# A nanobody against a DUF3630 family protein

The site on this target, a DUF3630 family protein from Bacteroidota, posed a problem of mixed chemistry. Its strands and loops set hydrophobic side chains beside acids and hydroxyl groups, so a binder had to cover greasy surface without stranding polar groups away from water. All structures and binding effects described here were predicted by computer, not measured.

Target sequence: MIDSKPFDIEYLHNGSQQRANIQPCCKENNIVDYAVWQNGKLHFTITRDMVDKHHWSIAIKNADDDFDEEMIQNIGAAIEYHQRN

Starting nanobody (VHH): QVQLVESGGGLVQAGGSLRLSCAASGFTISNYRMRWYRQAPGKEREWVAAIDTDGGSTYYADSVKGRFTISRDNAKNTVYLQMNSLKPEDTAVYYCNVLGYDSDYTLSYYWGQGTQVTVSA

The two are predicted to dock like this:
């Protein structure tokens, strides 16, 4: 069962622990999109791969997004951990 | 206003082909992951295919892999689903889908009205 309520995560970025609020998008089948909010601002939106379920990628490409691949996967792993617990 | 309009569905014999189109307005598809879903009678809507924001990487459900091809034409703001080797179990209403912001900066899924695909034995 997929819970659409916002939740908080912690993740590592460049050796520093970071916090984010995660908003799962929408109460539709197999929610795989998540908005990542930090400091009250929408940071970016990521998606879980429907084939390789441990891989994450960008769902919405905003012009001013600042991200790297390791950060995206670490945020994704934190979401996966939340979903198991 | 975000709008998606599917077309190209119809009746086709098993083994045949169809090409679906999804014309988008109110946003530029190049910045968005675009998806196709389908819903057969009495079943939940299921994911079929997706194409990344850059238009390079494509993804498919196991049931359609090797038979369906998703593509995009950013100049026409349109996404396509080429369906080959169609089977009766592909019979469904096909929807394109995008994740976007509404006027309140809230993320929402947007769906088209759908296009019917019917594959006869």
């Amino acid at each position: 069962m997929i819970d659409s309520k916002p939740f908080d995560i912690e993740y590592l970025h460049n050796g520093s622990q970071q916090r984010a609020n995660i908003q799962p998008c929408c109460k539709e089948n197999n929610i795989v999109d998540y908005a990542v909010w930090q400091n009250g601002k929408l940071h970016f939106t990521i998606t879980r791969d429907m084939v390789d379920k441990h891989h994450w990628s960008i769902a919405i490409k905003n012009a001013d997004d600042d991200f790297d691949e390791e950060m995206i996967q670490n945020i994704g792993a934190a979401i996966e951990y939340h979903q198991r617990n | 206003q975000v709008q998606l309009v599917e077309s190209g569905g119809g009746l086709v014999q098993a083994g045949g082909s169809l090409r679906l189109s999804c014309a988008a307005s109110g946003f530029t598809i190049s910045n968005y992951r675009m998806r196709w879903y389908r819903q057969a009678p009495g079943k939940e809507r299921e994911w079929v295919a997706a194409i990344d924001t850059d238009g390079g990487s494509t993804y498919y459900a196991d049931s359609v892999k090797g038979r369906f091809t998703i593509s995009r034409d950013n100049a026409k703001n349109t996404v396509y689903l080429q369906m080959n080797s169609l089977k009766p179990e592909d019979t469904a209403v096909y929807y394109c889908n995008v994740l976007g912001y509404d006027s309140d900066y809230t993320l929402s899924y947007y769906w088209g009205q759908g296009t019917q695909v019917t594959v006869s034995a």

Numbering runs sequentially along each chain and follows no antibody scheme. Mutations always refer to the binder, and target residues are marked as such. Each trial was compared with the reference, the best design up to that point, which at first was the starting nanobody.

## The target's strands and the CDR2 edge

Trial 1 combined R35S+Y101F. R35 in CDR1 had formed a salt bridge with target D33 and a hydrogen bond with target T47, while Y101 in CDR3 lay against target L42 and I60. The variant was predicted to bind far worse, and it had no dependable pose. Serine lacks arginine's charge and reach, and phenylalanine lacks tyrosine's hydroxyl, but either loss could have been responsible.

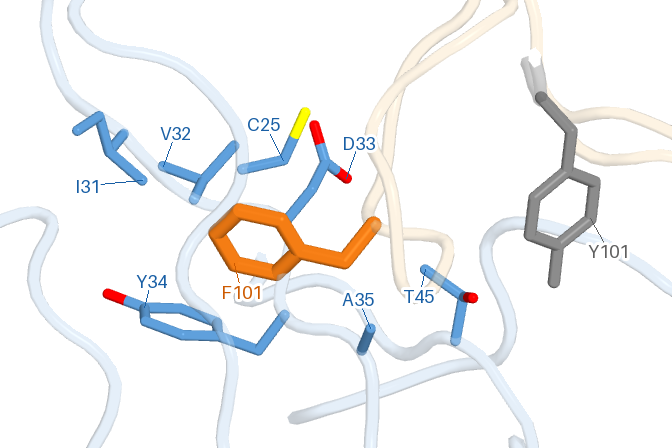
Y101F overlaid on the reference pose near target D33, A35 and T45, with the old side chain gray, the new one orange and target residues blue. Here and below, any dashes link polar atoms that lie close in one sampled model; a bond that most other predictions lack is treated as absent in the text.

In trial 2, R35Y+T53Y replaced the same arginine along with a CDR2 threonine that touched target K61. Computed binding stayed about level, and the reference was kept. Y35 rested on target M50, and Y53 reached target I58 as well as K61. The added packing may have offset the missing salt bridge.

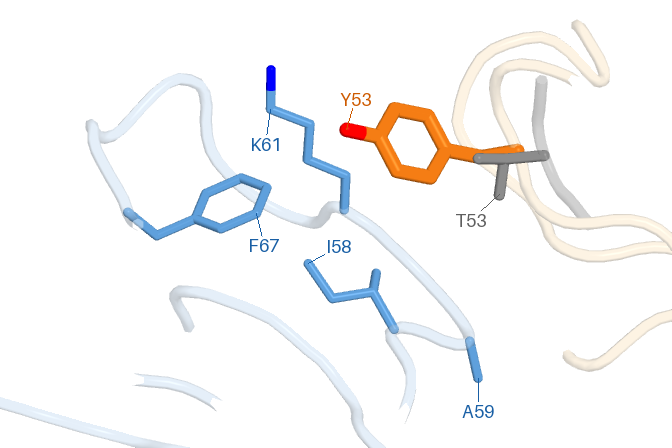
T53Y beside target I58, A59 and K61.

Trial 3, T53I+Y101K, again changed the threonine next to target K61, plus the tyrosine on target L42 and I60. The pair was predicted to be harmless but no improvement, so it was not adopted. I53 contacted target I58 and K61, and K101 exchanged ring packing for a hydrogen bond to target N62. An aromatic ring at 101 was thus dispensable in this combination.

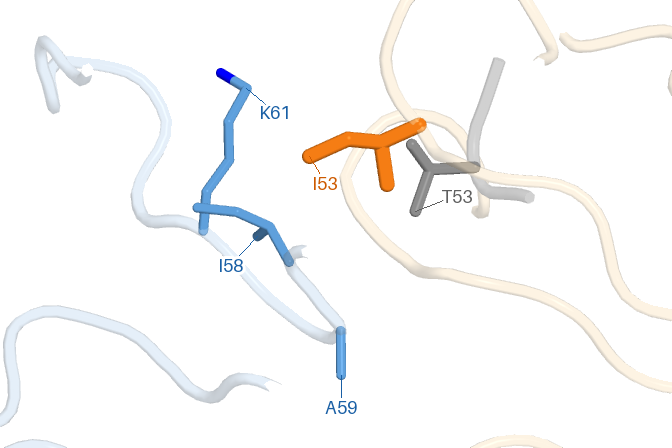
T53I beside target I58, A59 and K61.

## CDR1 and CDR3 around target D33, I60 and K61

Y32F+Y109I made up trial 4. Y32 had leaned on target I60, and Y109 had covered target C26, E28 and D33, donating a hydrogen bond to the last. The modelled interaction became much weaker, with no convincing placement on the target. Both mutations removed a hydroxyl, but their separate effects could not be read.

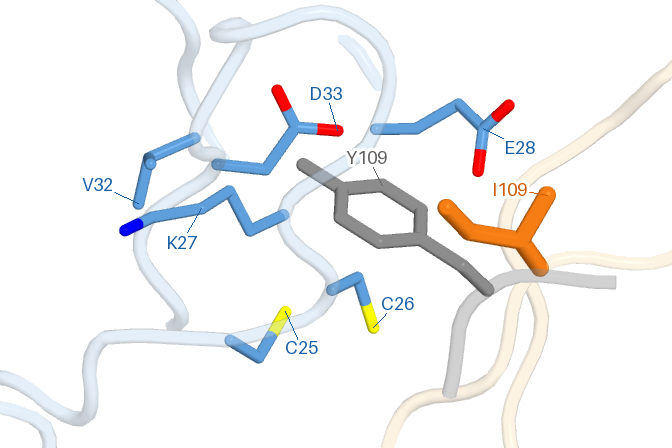
Y109I near target C26, E28 and D33.

Trial 5 tested L99Y+Y101F. L99 had sat among target C25, D33 and I60, close to where Y101 met target L42 and I60. Computed binding fell steeply, and no reliable complex emerged. Tyrosine might have crowded position 99, although Y101F had also been present in the first trial's large loss.

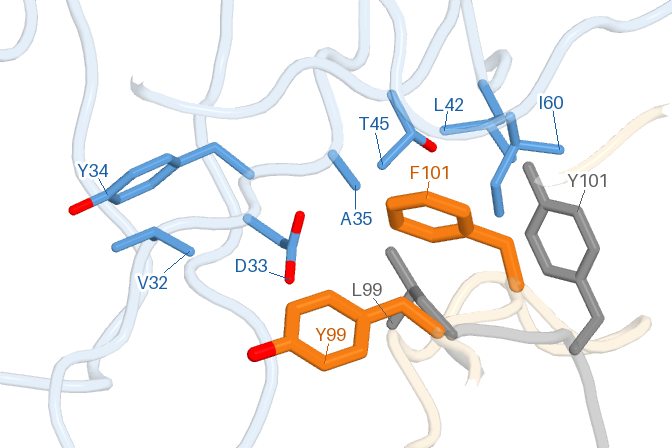
L99Y+Y101F overlaid on the reference pose near target D33, L42, T45 and I60.

Trial 6 introduced N31D+T53N on either side of target K61, which N31 had held through a backbone-to-backbone hydrogen bond and T53 through packing. This design was predicted to bind far worse. Its pose was uncertain, leaving no contacts to explain the drop. Placing an acid near a lysine had not been enough to secure a gain.

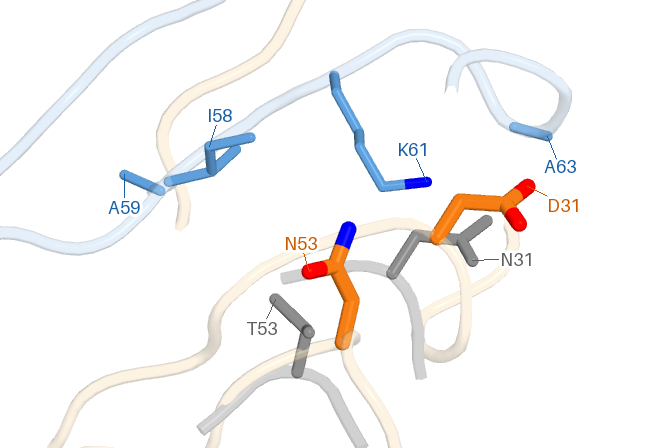
T53N and N31D near target I58, K61 and A63.

Trial 7, N31I+L99H, altered that backbone partner of target K61 and the leucine amid target C25, D33 and I60. The combination was predicted to be very harmful, and it too lacked a trustworthy pose. Branched isoleucine might have disturbed the CDR1 backbone, or histidine might have fitted poorly. The starting design remained the reference.

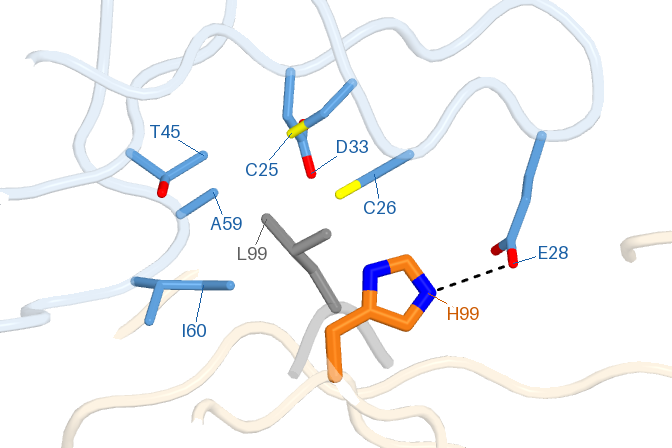
L99H among target C25, D33, A59 and I60.

## CDR3 and the neighbouring contacts

Trial 8 paired S108I+Y109S. S108 had only grazed target C26, whereas Y109 had packed against target C26, E28 and D33 and hydrogen-bonded to D33. Computed binding went up, and the variant became the reference.

Neither new side chain kept a steady hold on the target. The gains appeared elsewhere: Y59 hydrogen-bonded to target S57, L99 met target C26, and Y105 lay on target W37. In this model R33 formed a salt bridge with target D33, while R35 paired with target E28. Removing the large ring may have let the binder settle differently, though an effect of I108 on the loop was also possible.

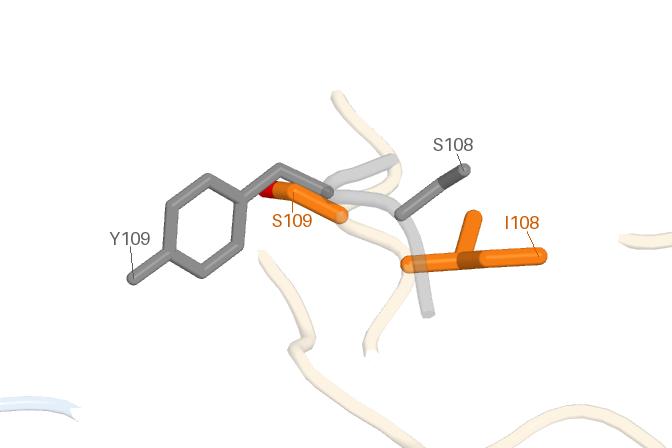
Y109S and S108I, with the old binder overlaid on the new pose and no target residue close enough to draw.

Trial 9 applied L99A+Y105D to this reference, in which L99 touched target C26 and Y105 covered target W37 and L42. The design was predicted to bind worse and was set aside. A99 still met target C26, but D105 retained only target W37.

The pose also shifted. R35 moved from target E28 to D33, R33 traded its salt bridge for a hydrogen bond to target S57, Y37 lost its bond to target E28, and W47 gained target M50. Putting a carboxylate on a hydrophobic patch was a plausible cost, but the smaller alanine could have contributed.

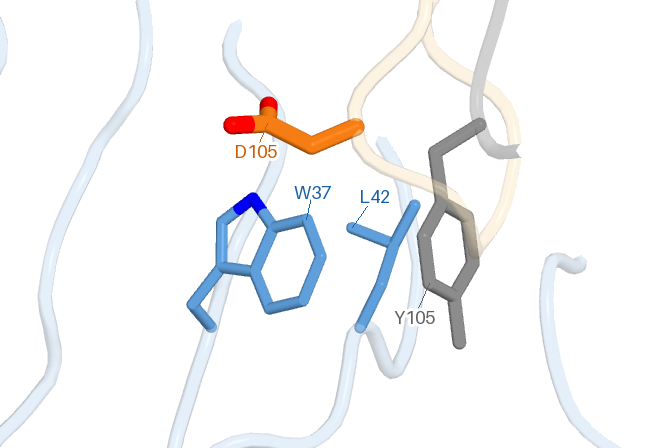
Y105D beside target W37 and L42.

For trial 10 the mutations were R33V+Y59L. R33 had bridged to target D33 and engaged target A59 through both packing and a backbone hydrogen bond. Y59 had contacted target I31 and M50 and bonded to target S57. The modelled interaction weakened greatly, no pose was well supported, and the reference stood. Neither aliphatic replacement could supply the polar side-chain contacts, a likely source of the loss.

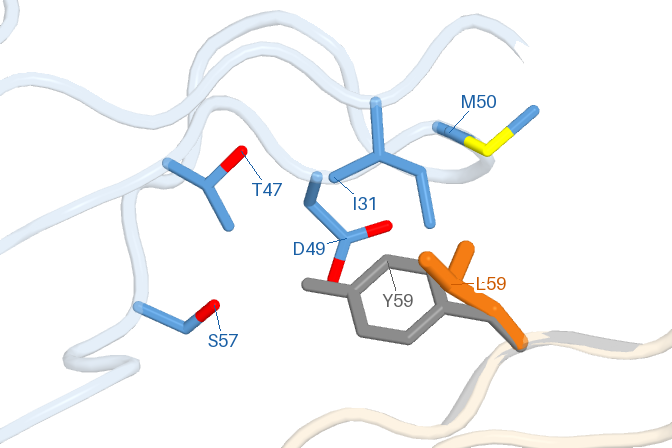
Y59L overlaid on the reference pose near target I31, M50 and S57.

Trial 11 brought Y32N+L99P, replacing a tyrosine on target I60 and a leucine on target C26. The result was predicted to bind far better and took over as the reference.

N32 merely brushed target A59 and I60, while P99 nestled against target D33, A59 and I60. As the pose shifted, R35 regained its salt bridge to target D33 and its hydrogen bond to target T47, and R33 packed on target T47. R33's salt bridge disappeared, as did the links from R35 and Y37 to target E28. Compact, rigid proline may have shaped CDR3 to fit the strands, with the smaller N32 making room. Neither mutation was tested alone.

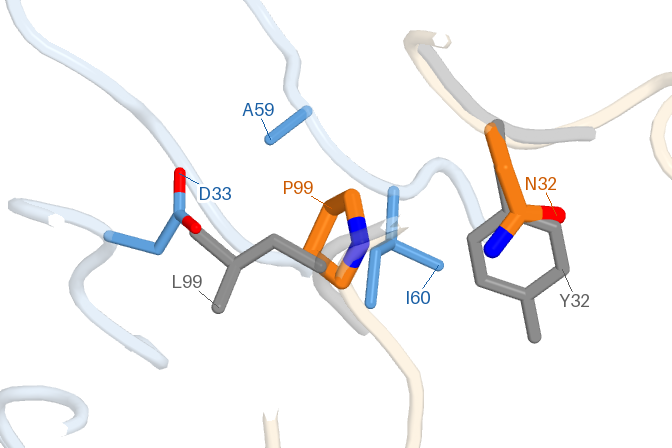
L99P and Y32N near target D33, A59 and I60, with the old binder overlaid on the new pose.

## The polar contacts at target D33, T45 and T47

Trial 12 examined N31S+R33E. N31 and R33 had packed against target K61 and A59, respectively, and bonded to their backbones, with R33 also touching target T47. Computed binding dropped sharply, and the model offered no credible pose. Backbone bonds can in principle survive substitution, so the charge reversal near target D33 was a reasonable suspect, though N31S was not cleared.

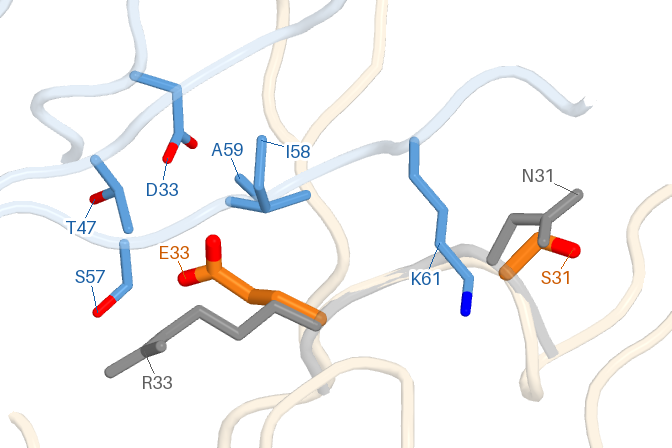
R33E and N31S overlaid on the reference pose near target D33, T47, A59 and K61.

Trial 13 made two small changes, G100S+Y101F. G100 had scarcely touched target I60, while Y101 packed on target L42 and I60 and now hydrogen-bonded to target T45. They were predicted to be strongly harmful. S100 remained a marginal contact, and F101 packed on target A35, L42 and I60 without the hydrogen bond. Y105 also lost target W37. The missing hydroxyl may have mattered, as may a loop conformation that only glycine adopted easily.

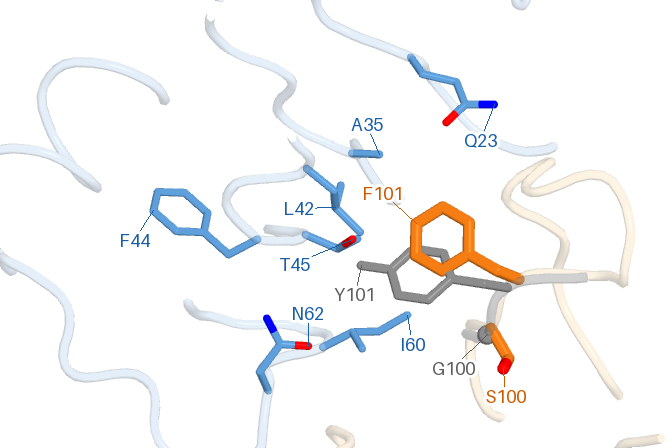
Y101F and G100S near target A35, L42, T45 and I60.

In trial 14, R35E+S109E replaced the arginine bound to target D33 and T47 and a serine that skimmed target C25 and C26. The modelled interaction got much weaker. The binder took a different pose, in which both glutamates formed salt bridges with target K27. Repulsion from target D33 probably disfavored the earlier arrangement, and the new ion pairs did not make up for it.

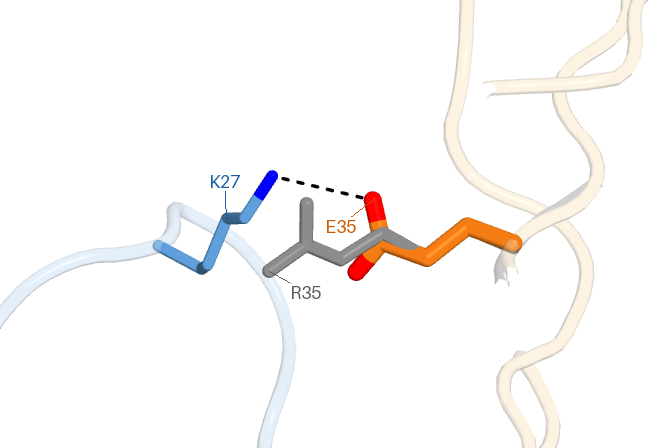
R35E with target K27, the old binder overlaid on the new pose.

Trial 15, N32Y+R35F, restored the tyrosine where N32 lightly touched target A59 and I60, and removed the arginine serving target D33 and T47. The variant was predicted to bind much worse and could not be placed with confidence. Phenylalanine could make neither polar bond, and Y32 might have crowded P99.

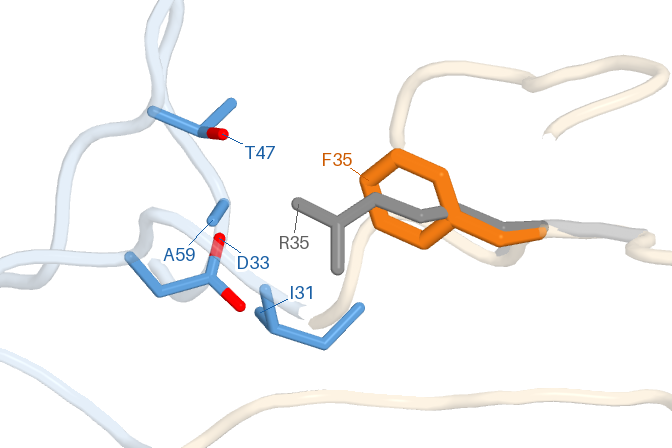
R35F overlaid on the reference pose near target D33, T47 and A59.

Trial 16 used R35Y+S109I, again changing the partner of target D33 and T47 and the serine at the edge of target C25 and C26. Computed binding went far down, without a reliable pose, so the design from trial 11 remained the reference. Y35 had been tolerated in trial 2, which suggested that its effect depended on the surrounding sequence or that I109 was costly. Isoleucine at 109 had also featured in trial 4's loss.

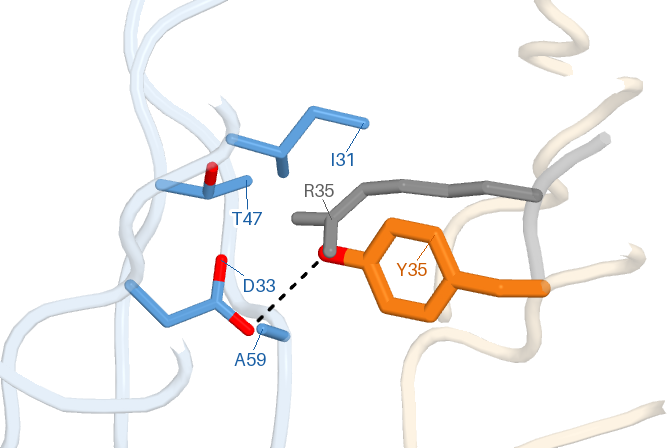
R35Y near target I31, D33 and T47.

## The target's loops and the base of CDR3

Trial 17 joined Y59E+N97Q. Y59 had been resting on target D49, and N97 had no lasting target contact. The pair was predicted to be helpful, and the design became the reference.

E59 packed on target D49 and M50 and hydrogen-bonded to the backbone of target M50 and V51. Q97, longer by a methylene, reached target I31, while P99 lost contact with target D33. Backbone NH groups are good partners for a carboxylate, and these bonds, with the added packing, may have outweighed the like charge of target D49 nearby.

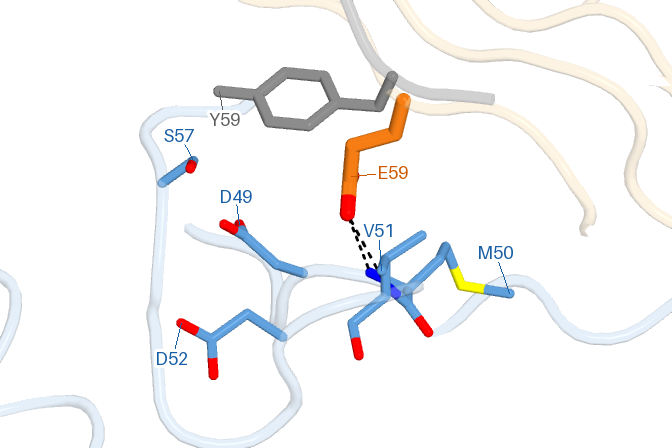
Y59E beside target D49, M50 and V51.

Trial 18 tried P99F+S109G. P99 had packed on target A59 and I60, and S109 had faintly touched target C25, C26 and I31. The modelled interaction got weaker, and the variant was not kept. F99 contacted target C25, C26, I31 and D33 instead, and G109 stayed peripheral. Losing proline's rigidity and its fit on the strand probably cost more than the ring supplied, although glycine may also have loosened the loop.

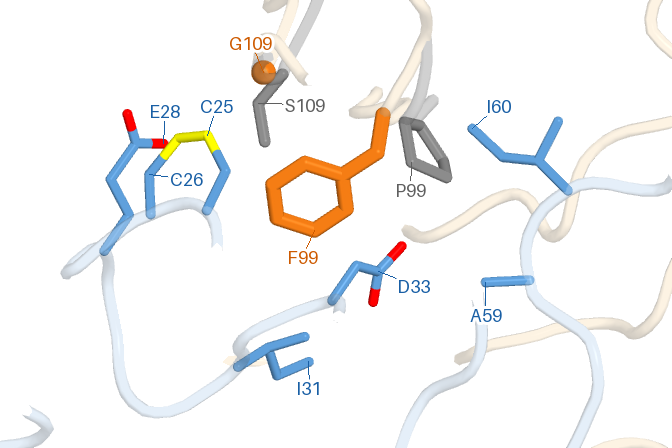
P99F and S109G near target C25, C26, I31, D33, A59 and I60.

## The whole interface

The best design overall came from trial 17 and carried Y32N+Y59E+N97Q+L99P+S108I+Y109S. It was predicted to bind far better than the start, with a confidently modelled interface.

Its sequence: QVQLVESGGGLVQAGGSLRLSCAASGFTISNNRMRWYRQAPGKEREWVAAIDTDGGSTEYADSVKGRFTISRDNAKNTVYLQMNSLKPEDTAVYYCQVPGYDSDYTLISYWGQGTQVTVSA

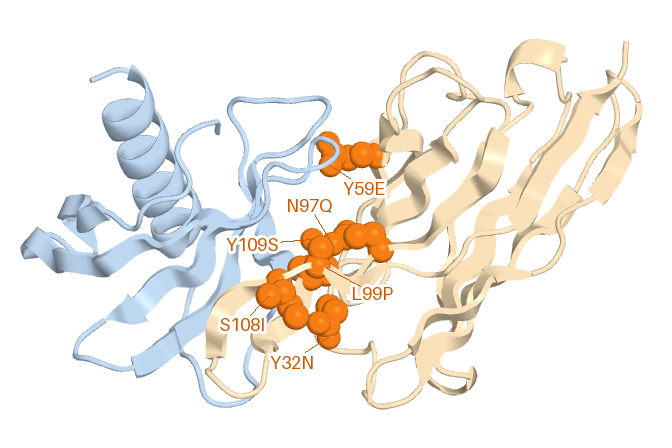
The final complex, with the target pale blue, the binder pale orange and side chains that differ from the start as orange spheres.

The predictions favored a polar core of binder N31 and R33 bonded to the backbone of target K61 and A59, with R35 engaging target D33 and T47. Around it, they favored tyrosine at 101 for target L42, I60 and T45, tyrosine at 105 for target W37 and L42, and L107 on the strands around target A35. Framework residues Y37, W47 and W111 added packing on target I31 and M50.

The predicted gains came in pairs: compact P99 with the smaller N32, small polar S109 with I108, and backbone-binding E59 with the longer Q97. Position 53 accepted larger, more hydrophobic side chains without a net gain.

The predictions argued against acids at 33, 35 or 105, rings larger than proline's at 99, phenylalanine at 101 and isoleucine at 109, although each was seen only alongside another mutation. Overall, they favored a close fit against the target's strands, with well-placed hydrogen bonds, over added bulk.